The target was a ribbon-helix-helix CopG domain-containing protein from Alphaproteobacteria. Its site was a mostly helical surface on which hydrophobic side chains were bordered by charged ones.

Target sequence: MATHTQPKPSTLSQRKRAKAQSEQGYKRMSMALSPKAVEIVERVKASKGFTSREAAINAILERIGDDMFLQQEFLAVSG

Starting minibinder, 77 residues: MSRVERRFKSEHMDALIVMAALDPKSKDYKRLKKLAREARRAMELYKNGEMSEEEADKIIDKLARETDRIFEREFGQ

Co-folded model of the target and the binder:
């Protein structure tokens, strides 16, 4: 009789999934940022305790993506 | 594109980015949301010839000053 029990997912399994998501979901881009944009990113990074500028930028962009008002406003001015 | 339109886009963008770093339920977020809406409406009126450059600048000034004040309070020092 086959057991119905799968190997328990472990912290290792969760780490593998997180790693795969990071590797598949991250795209590297080169960009130049205005001095004001750099100031904003650096201050947000410091205030919120992000480990990198990339993390701060991603958090900002993801928040915009999760906020219907911000999405609408960015679309309204991107002509 | 006019000077005031370029200014609006820059200040509006700054405000939206600051808002993205704020709690959506906070007073600061709601205040910037209101001012950002007012500035965009003013820009629409300016582009339609229904608002002067001076009037539009004042509304953009208000958004810019409040954005800077909130940013410094939340993320400065």
């Amino acid at each position: 009789m086959a057991t119905h029990t799968q190997p328990k997912p472990s912290t290792l399994s969760q780490r593998k999934r997180a790693k795969a998501q990071s590797e598949q979901g991250y795209k590297r881009m080169s960009m130049a940022l205005s001095p004001k944009a750099v100031e904003i990113v650096e201050r947000v990074k410091a205030s919120k305790g992000f480990t990198s500028r990339e993390a701060a930028i991603n958090a900002i962009l993801e928040r915009i993506g999760d906020d219907m008002f911000l999405q609408q406003e960015f679309l309204a001015v991107s002509g | 594109m006019s000077r005031v339109e370029r200014r609006f886009k820059s200040e509006h963008m700054d405000a939206l980015i600051v808002m993205a770093a704020l709690d959506p339920k906070s007073k600061d977020y709601k205040r910037l949301k209101k001012l950002a809406r007012e500035a965009r409406r003013a820009m629409e009126l300016y582009k339609n010839g229904e608002m002067s450059e001076e009037e539009a600048d004042k509304i953009i000034d208000k958004l810019a000053r409040e954005t800077d004040r909130i940013f410094e309070r939340e993320f400065g020092q």

Binder helix 1 initially lay across target I40, I64, L70, F74 and V77. Helix 2 met target D67, F69 and E73, while helix 3 reached target K36, I40 and R43. All structures and binding outcomes below were computed, not measured. Each mutant was made from the best design so far, called the parent sequence, and every replacement was in the binder.

## Mutant 1: R37Y

When R37Y was set against the parent sequence, its predicted binding was indistinguishable. Arginine at this helix 2 position rested against target F69, and tyrosine did the same, so the aromatic ring brought no evident advantage.

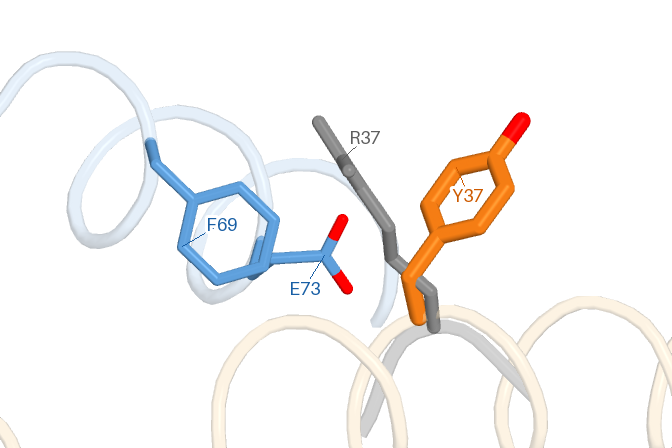
R37Y is shown with the old side chain in gray, the new one in orange, and target F69 and E73 in blue. Each close-up shows one of several predicted models, with close polar atoms joined by dashes; the text counts only contacts that most of the models share.

## Mutant 2: K33R

K33R likely left binding unchanged. Lysine and arginine both offer a long, positively charged side chain, and both reached from helix 2 to the ring of target F69.

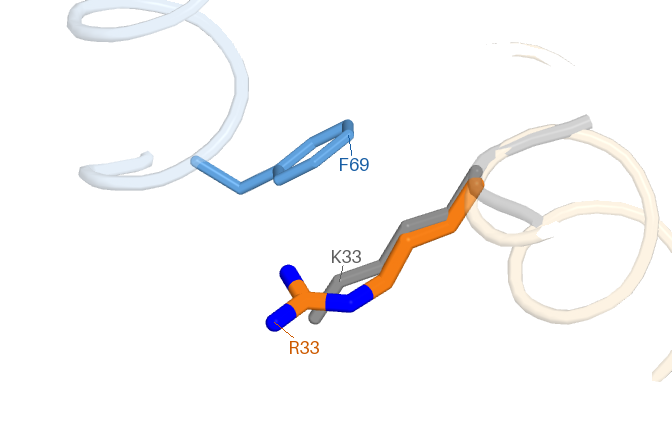
K33R is shown beside target F69.

## Mutant 3: R37K

For R37K, the prediction was no difference. Lysine preserved the contact with target F69, suggesting that this ring accepted several kinds of neighbor. Binder I17 also gained a contact with target F74, without apparent benefit.

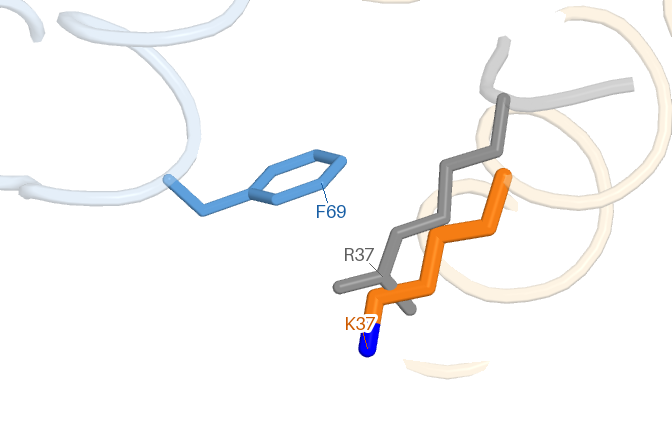
R37K is shown beside target F69.

## Mutant 4: F75S

F75S matched the parent sequence in predicted binding. Phenylalanine on helix 3 had leaned on target R43 and S47, whereas the small, polar serine reached only R43. The ring therefore seemed dispensable in this background.

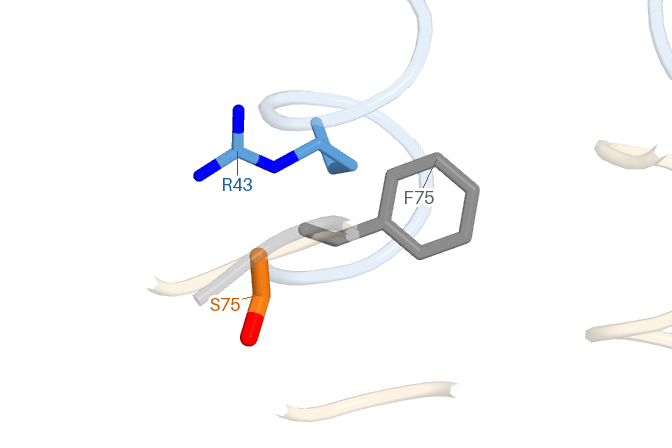
F75S is shown near target R43, with the old binder laid onto the new pose.

## Mutant 5: L16K+F71L

L16K+F71L was expected to leave binding about the same. On helix 1, lysine retained leucine's contacts with target L70, E73 and F74 and added a hydrogen bond to the E73 backbone. On helix 3, position 71 exchanged target I40 and R43 for E39. Binder R40 reached target V77, while binder E72 lost both its salt bridge to target R43 and its proximity to the like-charged E39. Gains and losses may have offset each other.

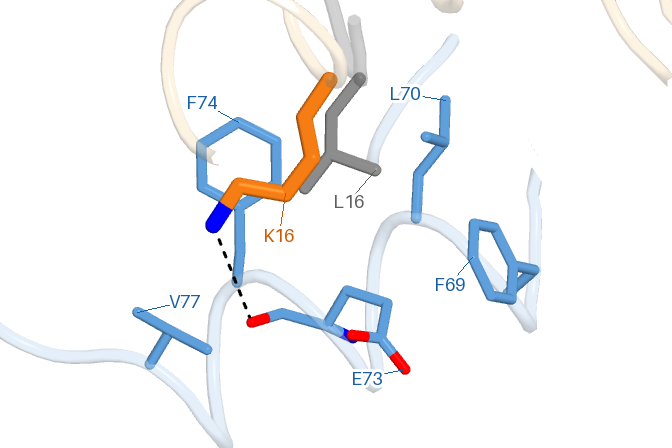
L16K is shown with target F69, L70, E73, F74 and V77.

## Mutant 6: P24L+E72K

The computed verdict on P24L+E72K was no difference. The loop proline had only grazed target R63, and neither new residue held a steady contact. Reversing the charge at position 72 removed the salt bridge to target R43 but also the likely repulsion from target E39, possibly an even trade. Binder F71 lost its contact with target I40.

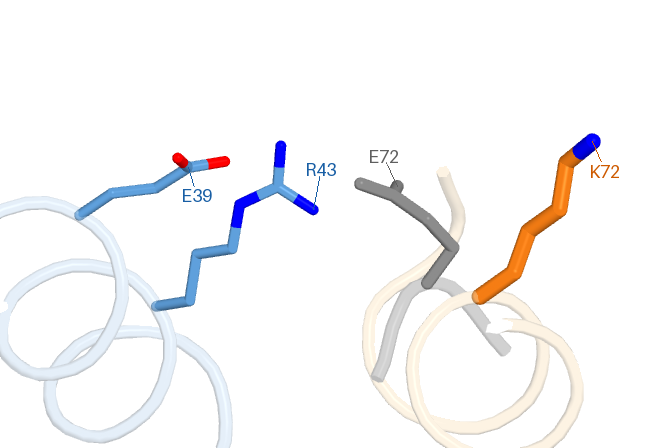
E72K is shown with target E39 and R43.

## Mutant 7: F8V+R40L

Compared with the parent sequence, F8V+R40L had inferior predicted binding. Binder F8 had covered target V77, and binder R40 had lain against target E73 and A76, forming a salt bridge with E73. The mutant could not be placed reliably on the target. Losing that charge pair was a plausible cause, but neither replacement was tested alone.

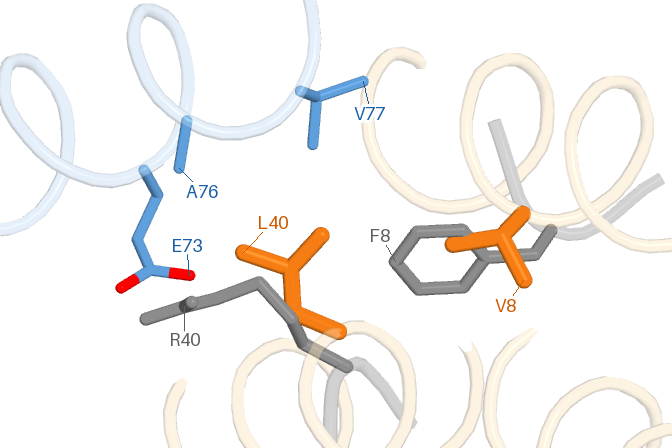
R40L and F8V are shown with target E73, A76 and V77.

## Mutant 8: R65K

R65K probably had no effect on binding. This helix 3 position kept its positive charge and made no lasting target contact with either side chain. The starting design remained the parent sequence.

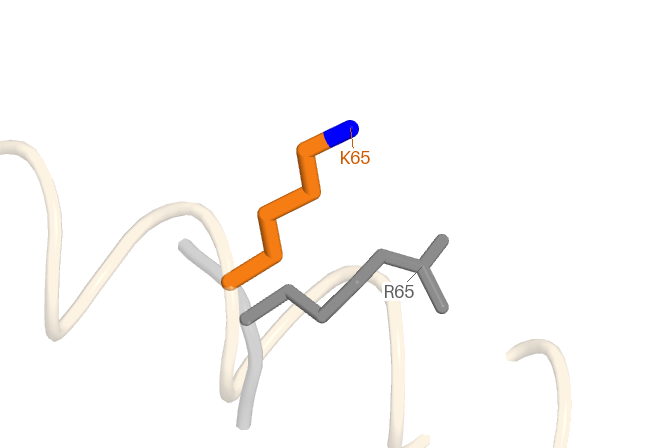
R65K is shown with no target residue close enough to be drawn.

## Mutant 9: F8D+D14N

For F8D+D14N, the prediction was better binding, and both helix 1 replacements were carried forward. Aspartate gave up phenylalanine's contact with target V77, and asparagine stayed against target K36 without the former salt bridge. Elsewhere, binder M13 gained target V77, binder L16 switched from target L70 to I64, and binder Y29 picked up L70. Binder H12 and R40 no longer packed closely against target E73. The benefit may have come from this redistribution of hydrophobic contacts, although it could not be assigned to either replacement.

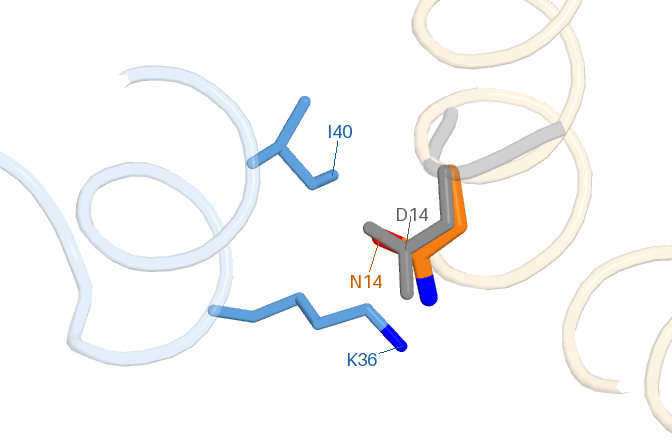
D14N is shown with target K36 and I40.

## Mutant 10: L16Y

Against the new parent sequence, L16Y was far inferior in predicted binding. Leucine had nestled among target I64, E73 and F74, and the tyrosine mutant yielded no dependable pose. Because flexible lysine had been tolerated here in mutant 5, the rigid bulk of the ring seemed a likelier problem than its polarity.

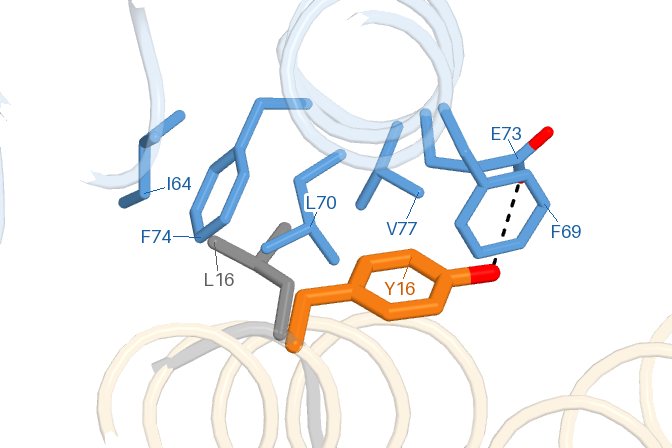
L16Y is shown with target I64, F69, L70, E73, F74 and V77.

## Mutant 11: I17A

I17A likely weakened binding. Isoleucine had extended from helix 1 to target I40 and I60, and with alanine the complex could not be modelled with confidence. A methyl group was presumably too small to cover this hydrophobic patch.

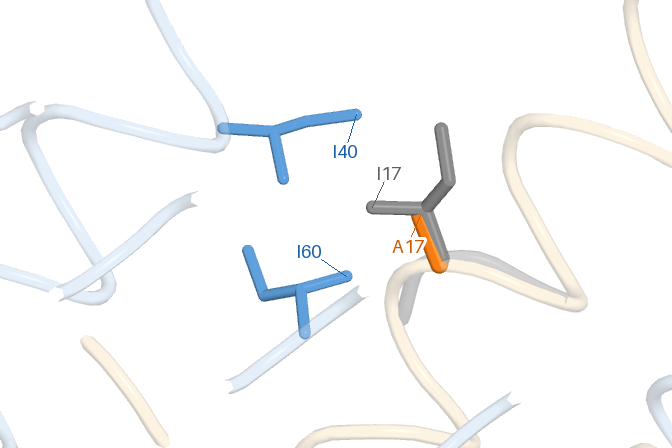
I17A is shown with target I40 and I60.

## Mutant 12: V18L

The computed verdict on V18L was better binding, and it joined the parent sequence. Valine on helix 1 had made no steady target contact, whereas leucine brushed target I40. Binder K9 also gained a hydrogen bond to the backbone of target G79. Leucine's longer reach and greater preference for helices may have helped, as the light contact alone explained little.

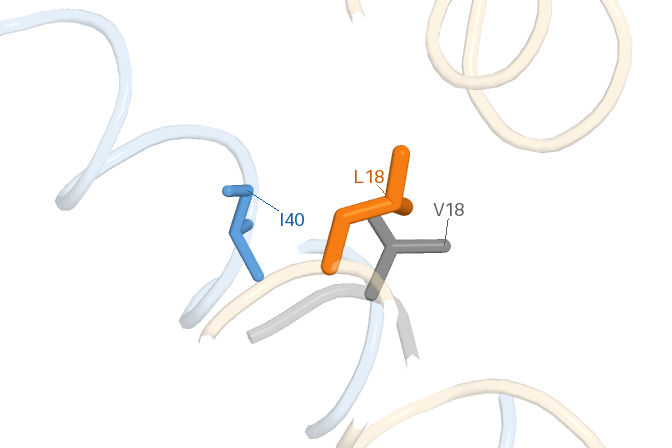
V18L is shown beside target I40.

## Mutant 13: E74M

E74M fell far below the parent sequence in predicted binding. The helix 3 glutamate had made only glancing contact with target R43, yet the mutant had no reliable placement. Removing a negative charge near that arginine may have mattered, but the contacts did not explain so large a loss.

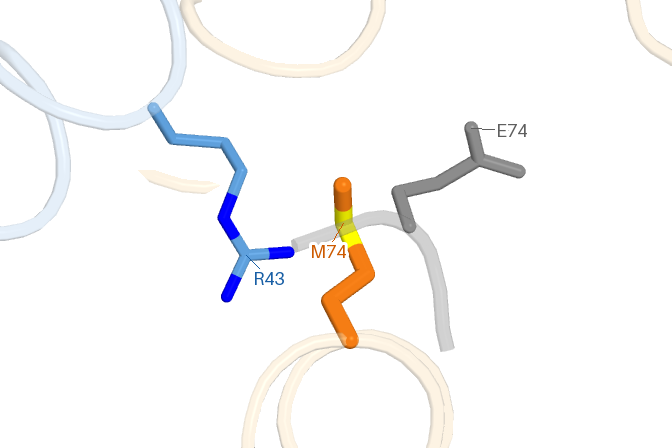
E74M is shown beside target R43.

## Mutant 14: A20D+A36L

A20D+A36L was expected to bind far worse. Binder A20 had sat against target I64, while binder A36 on helix 2 had skimmed target F69 and E73. No trustworthy pose emerged. Aspartate may have buried a charge against hydrophobic surface, or leucine may have crowded the interface; their effects were not separated.

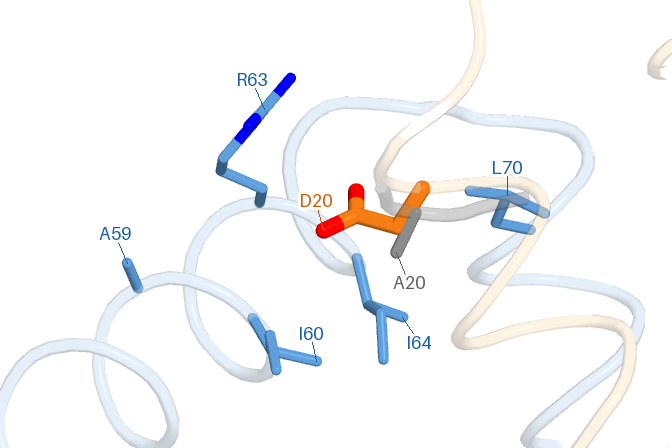
A20D is shown with target A59, I60, R63, I64 and L70.

## Mutant 15: F71L

For F71L, the prediction was far better binding, and the replacement was carried forward. Phenylalanine had contacted target E39 and I40, whereas leucine settled against I40 and R43. On helix 1, binder A20 gained target I60, and binder A21 met target V44 and formed a backbone hydrogen bond to target K48. The bond from binder K9 to target G79 was lost.

The smaller hydrophobic side chain may have let helix 1 seat more closely. The same replacement had brought no net gain in mutant 5, suggesting that L16K masked its benefit or that it depended on the replacements adopted since.

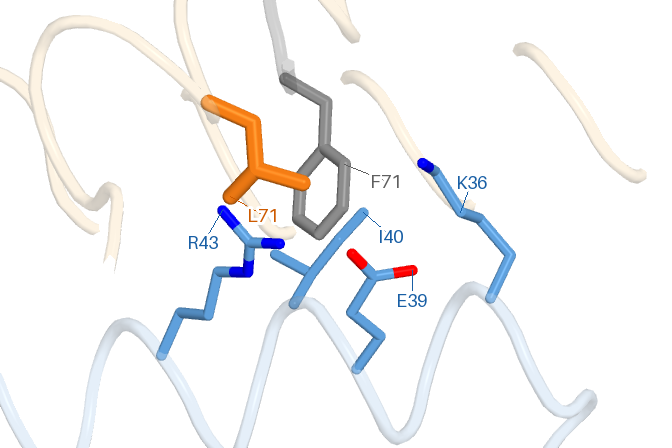
F71L is shown with target K36, E39, I40 and R43.

## Mutant 16: K9R

Set against the updated parent sequence, K9R was indistinguishable in predicted binding. Lysine on helix 1 had rested on target V77, while arginine only grazed V77 and G79. This peripheral contact appeared to contribute little.

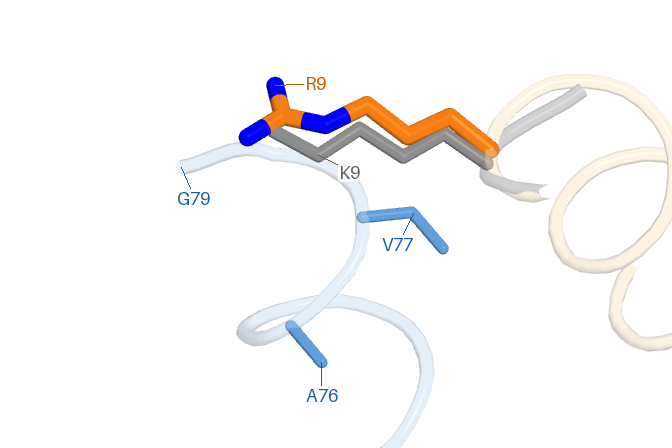
K9R is shown with target A76, V77 and G79.

## Mutant 17: M19Y

M19Y likely made binding far worse. Tyrosine retained methionine's contacts with target F69 and L70, but others along helix 1 changed. Binder K9, M13 and I17 lost target V77, F74 and I60, respectively; binder L16 gained target L70, and I17 gained target A37 and V41. The rigid ring may have displaced the helix from a fit that flexible methionine allowed.

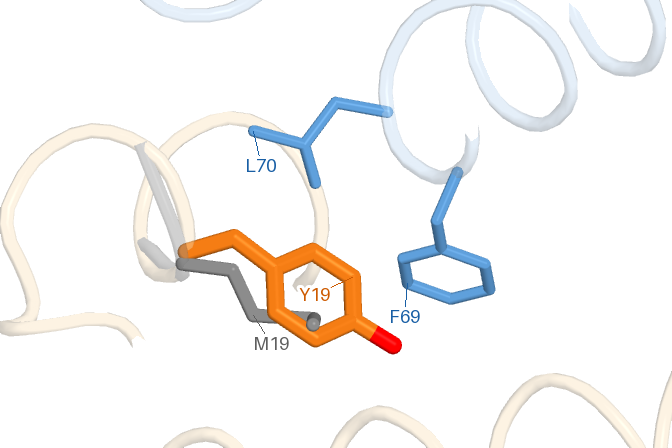
M19Y is shown with target F69 and L70.

## Mutant 18: E72P

The computed verdict on E72P was worse binding. Glutamate had formed a salt bridge with target R43 while lying near target E39, and proline scarcely reached R43. Binder L71 gained target E39, and binder K9 lost target V77. Since mutant 6 had shed the same salt bridge without a net penalty, distortion of helix 3 by proline was the likelier cause.

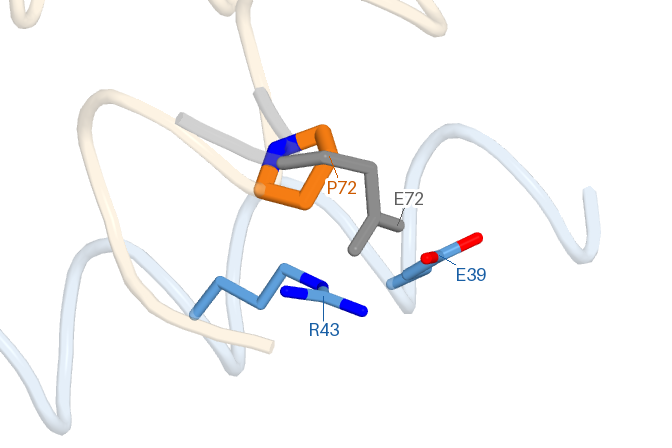
E72P is shown with target E39 and R43.

## Mutant 19: I17A

On a parent sequence now containing L18 and L71, I17A was far inferior in predicted binding. Alanine kept only faint contact with target I40 and I60, which isoleucine had covered. Binder L16 shifted from target I64 to L70, binder Y29 and R40 gained packing against target L70 and E73, respectively, and binder E72 moved away from target E39. Together with mutant 11, this suggested that position 17 needed hydrophobic bulk.

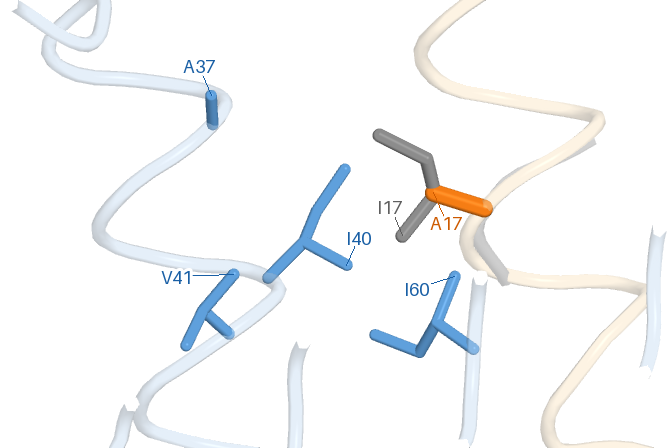
I17A is shown with target A37, I40, V41 and I60.

## Final design and target preferences

The best design was mutant 15, which carried F8D+D14N+V18L+F71L. It was predicted to bind far better than the starting design, and its interface was modelled with confidence.

Final sequence: MSRVERRDKSEHMNALILMAALDPKSKDYKRLKKLAREARRAMELYKNGEMSEEEADKIIDKLARETDRILEREFGQ

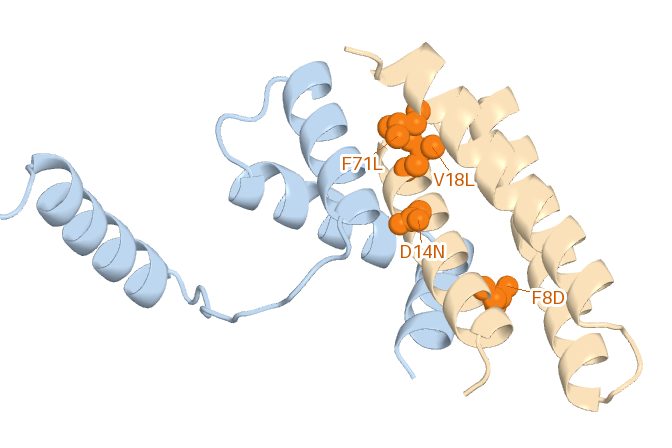
The final complex is shown with the target in pale blue, the binder in pale orange, and side chains that differ from the start as orange spheres.

The predictions favored a closely fitted hydrophobic face on binder helix 1: L16 against target I64 and F74, I17 against target I40 and I60, and M19 against target F69 and L70. Medium-sized, nonaromatic side chains suited these positions. Binder M13 extended the face to target F74 and V77, while the small A20 and A21 approached target I60 and V44. On helix 3, leucine was preferred to phenylalanine at position 71, beside target I40 and R43, at least in the final background.

Polar contacts surrounded this core, although most were not tested individually. Binder H12 and R40 engaged target E73, and binder Y29, D68 and E72 paired with target D67, K36 and R43, respectively. Binder positions 9, 33, 37, 65 and 75 tolerated the replacements tried.

The predictions disfavored tyrosine at binder position 16 or 19, alanine at 17, proline at 72 and methionine at 74, as well as the pairs F8V+R40L and A20D+A36L. Overall, they favored intact helices whose side chains filled the target's hydrophobic surface without crowding it.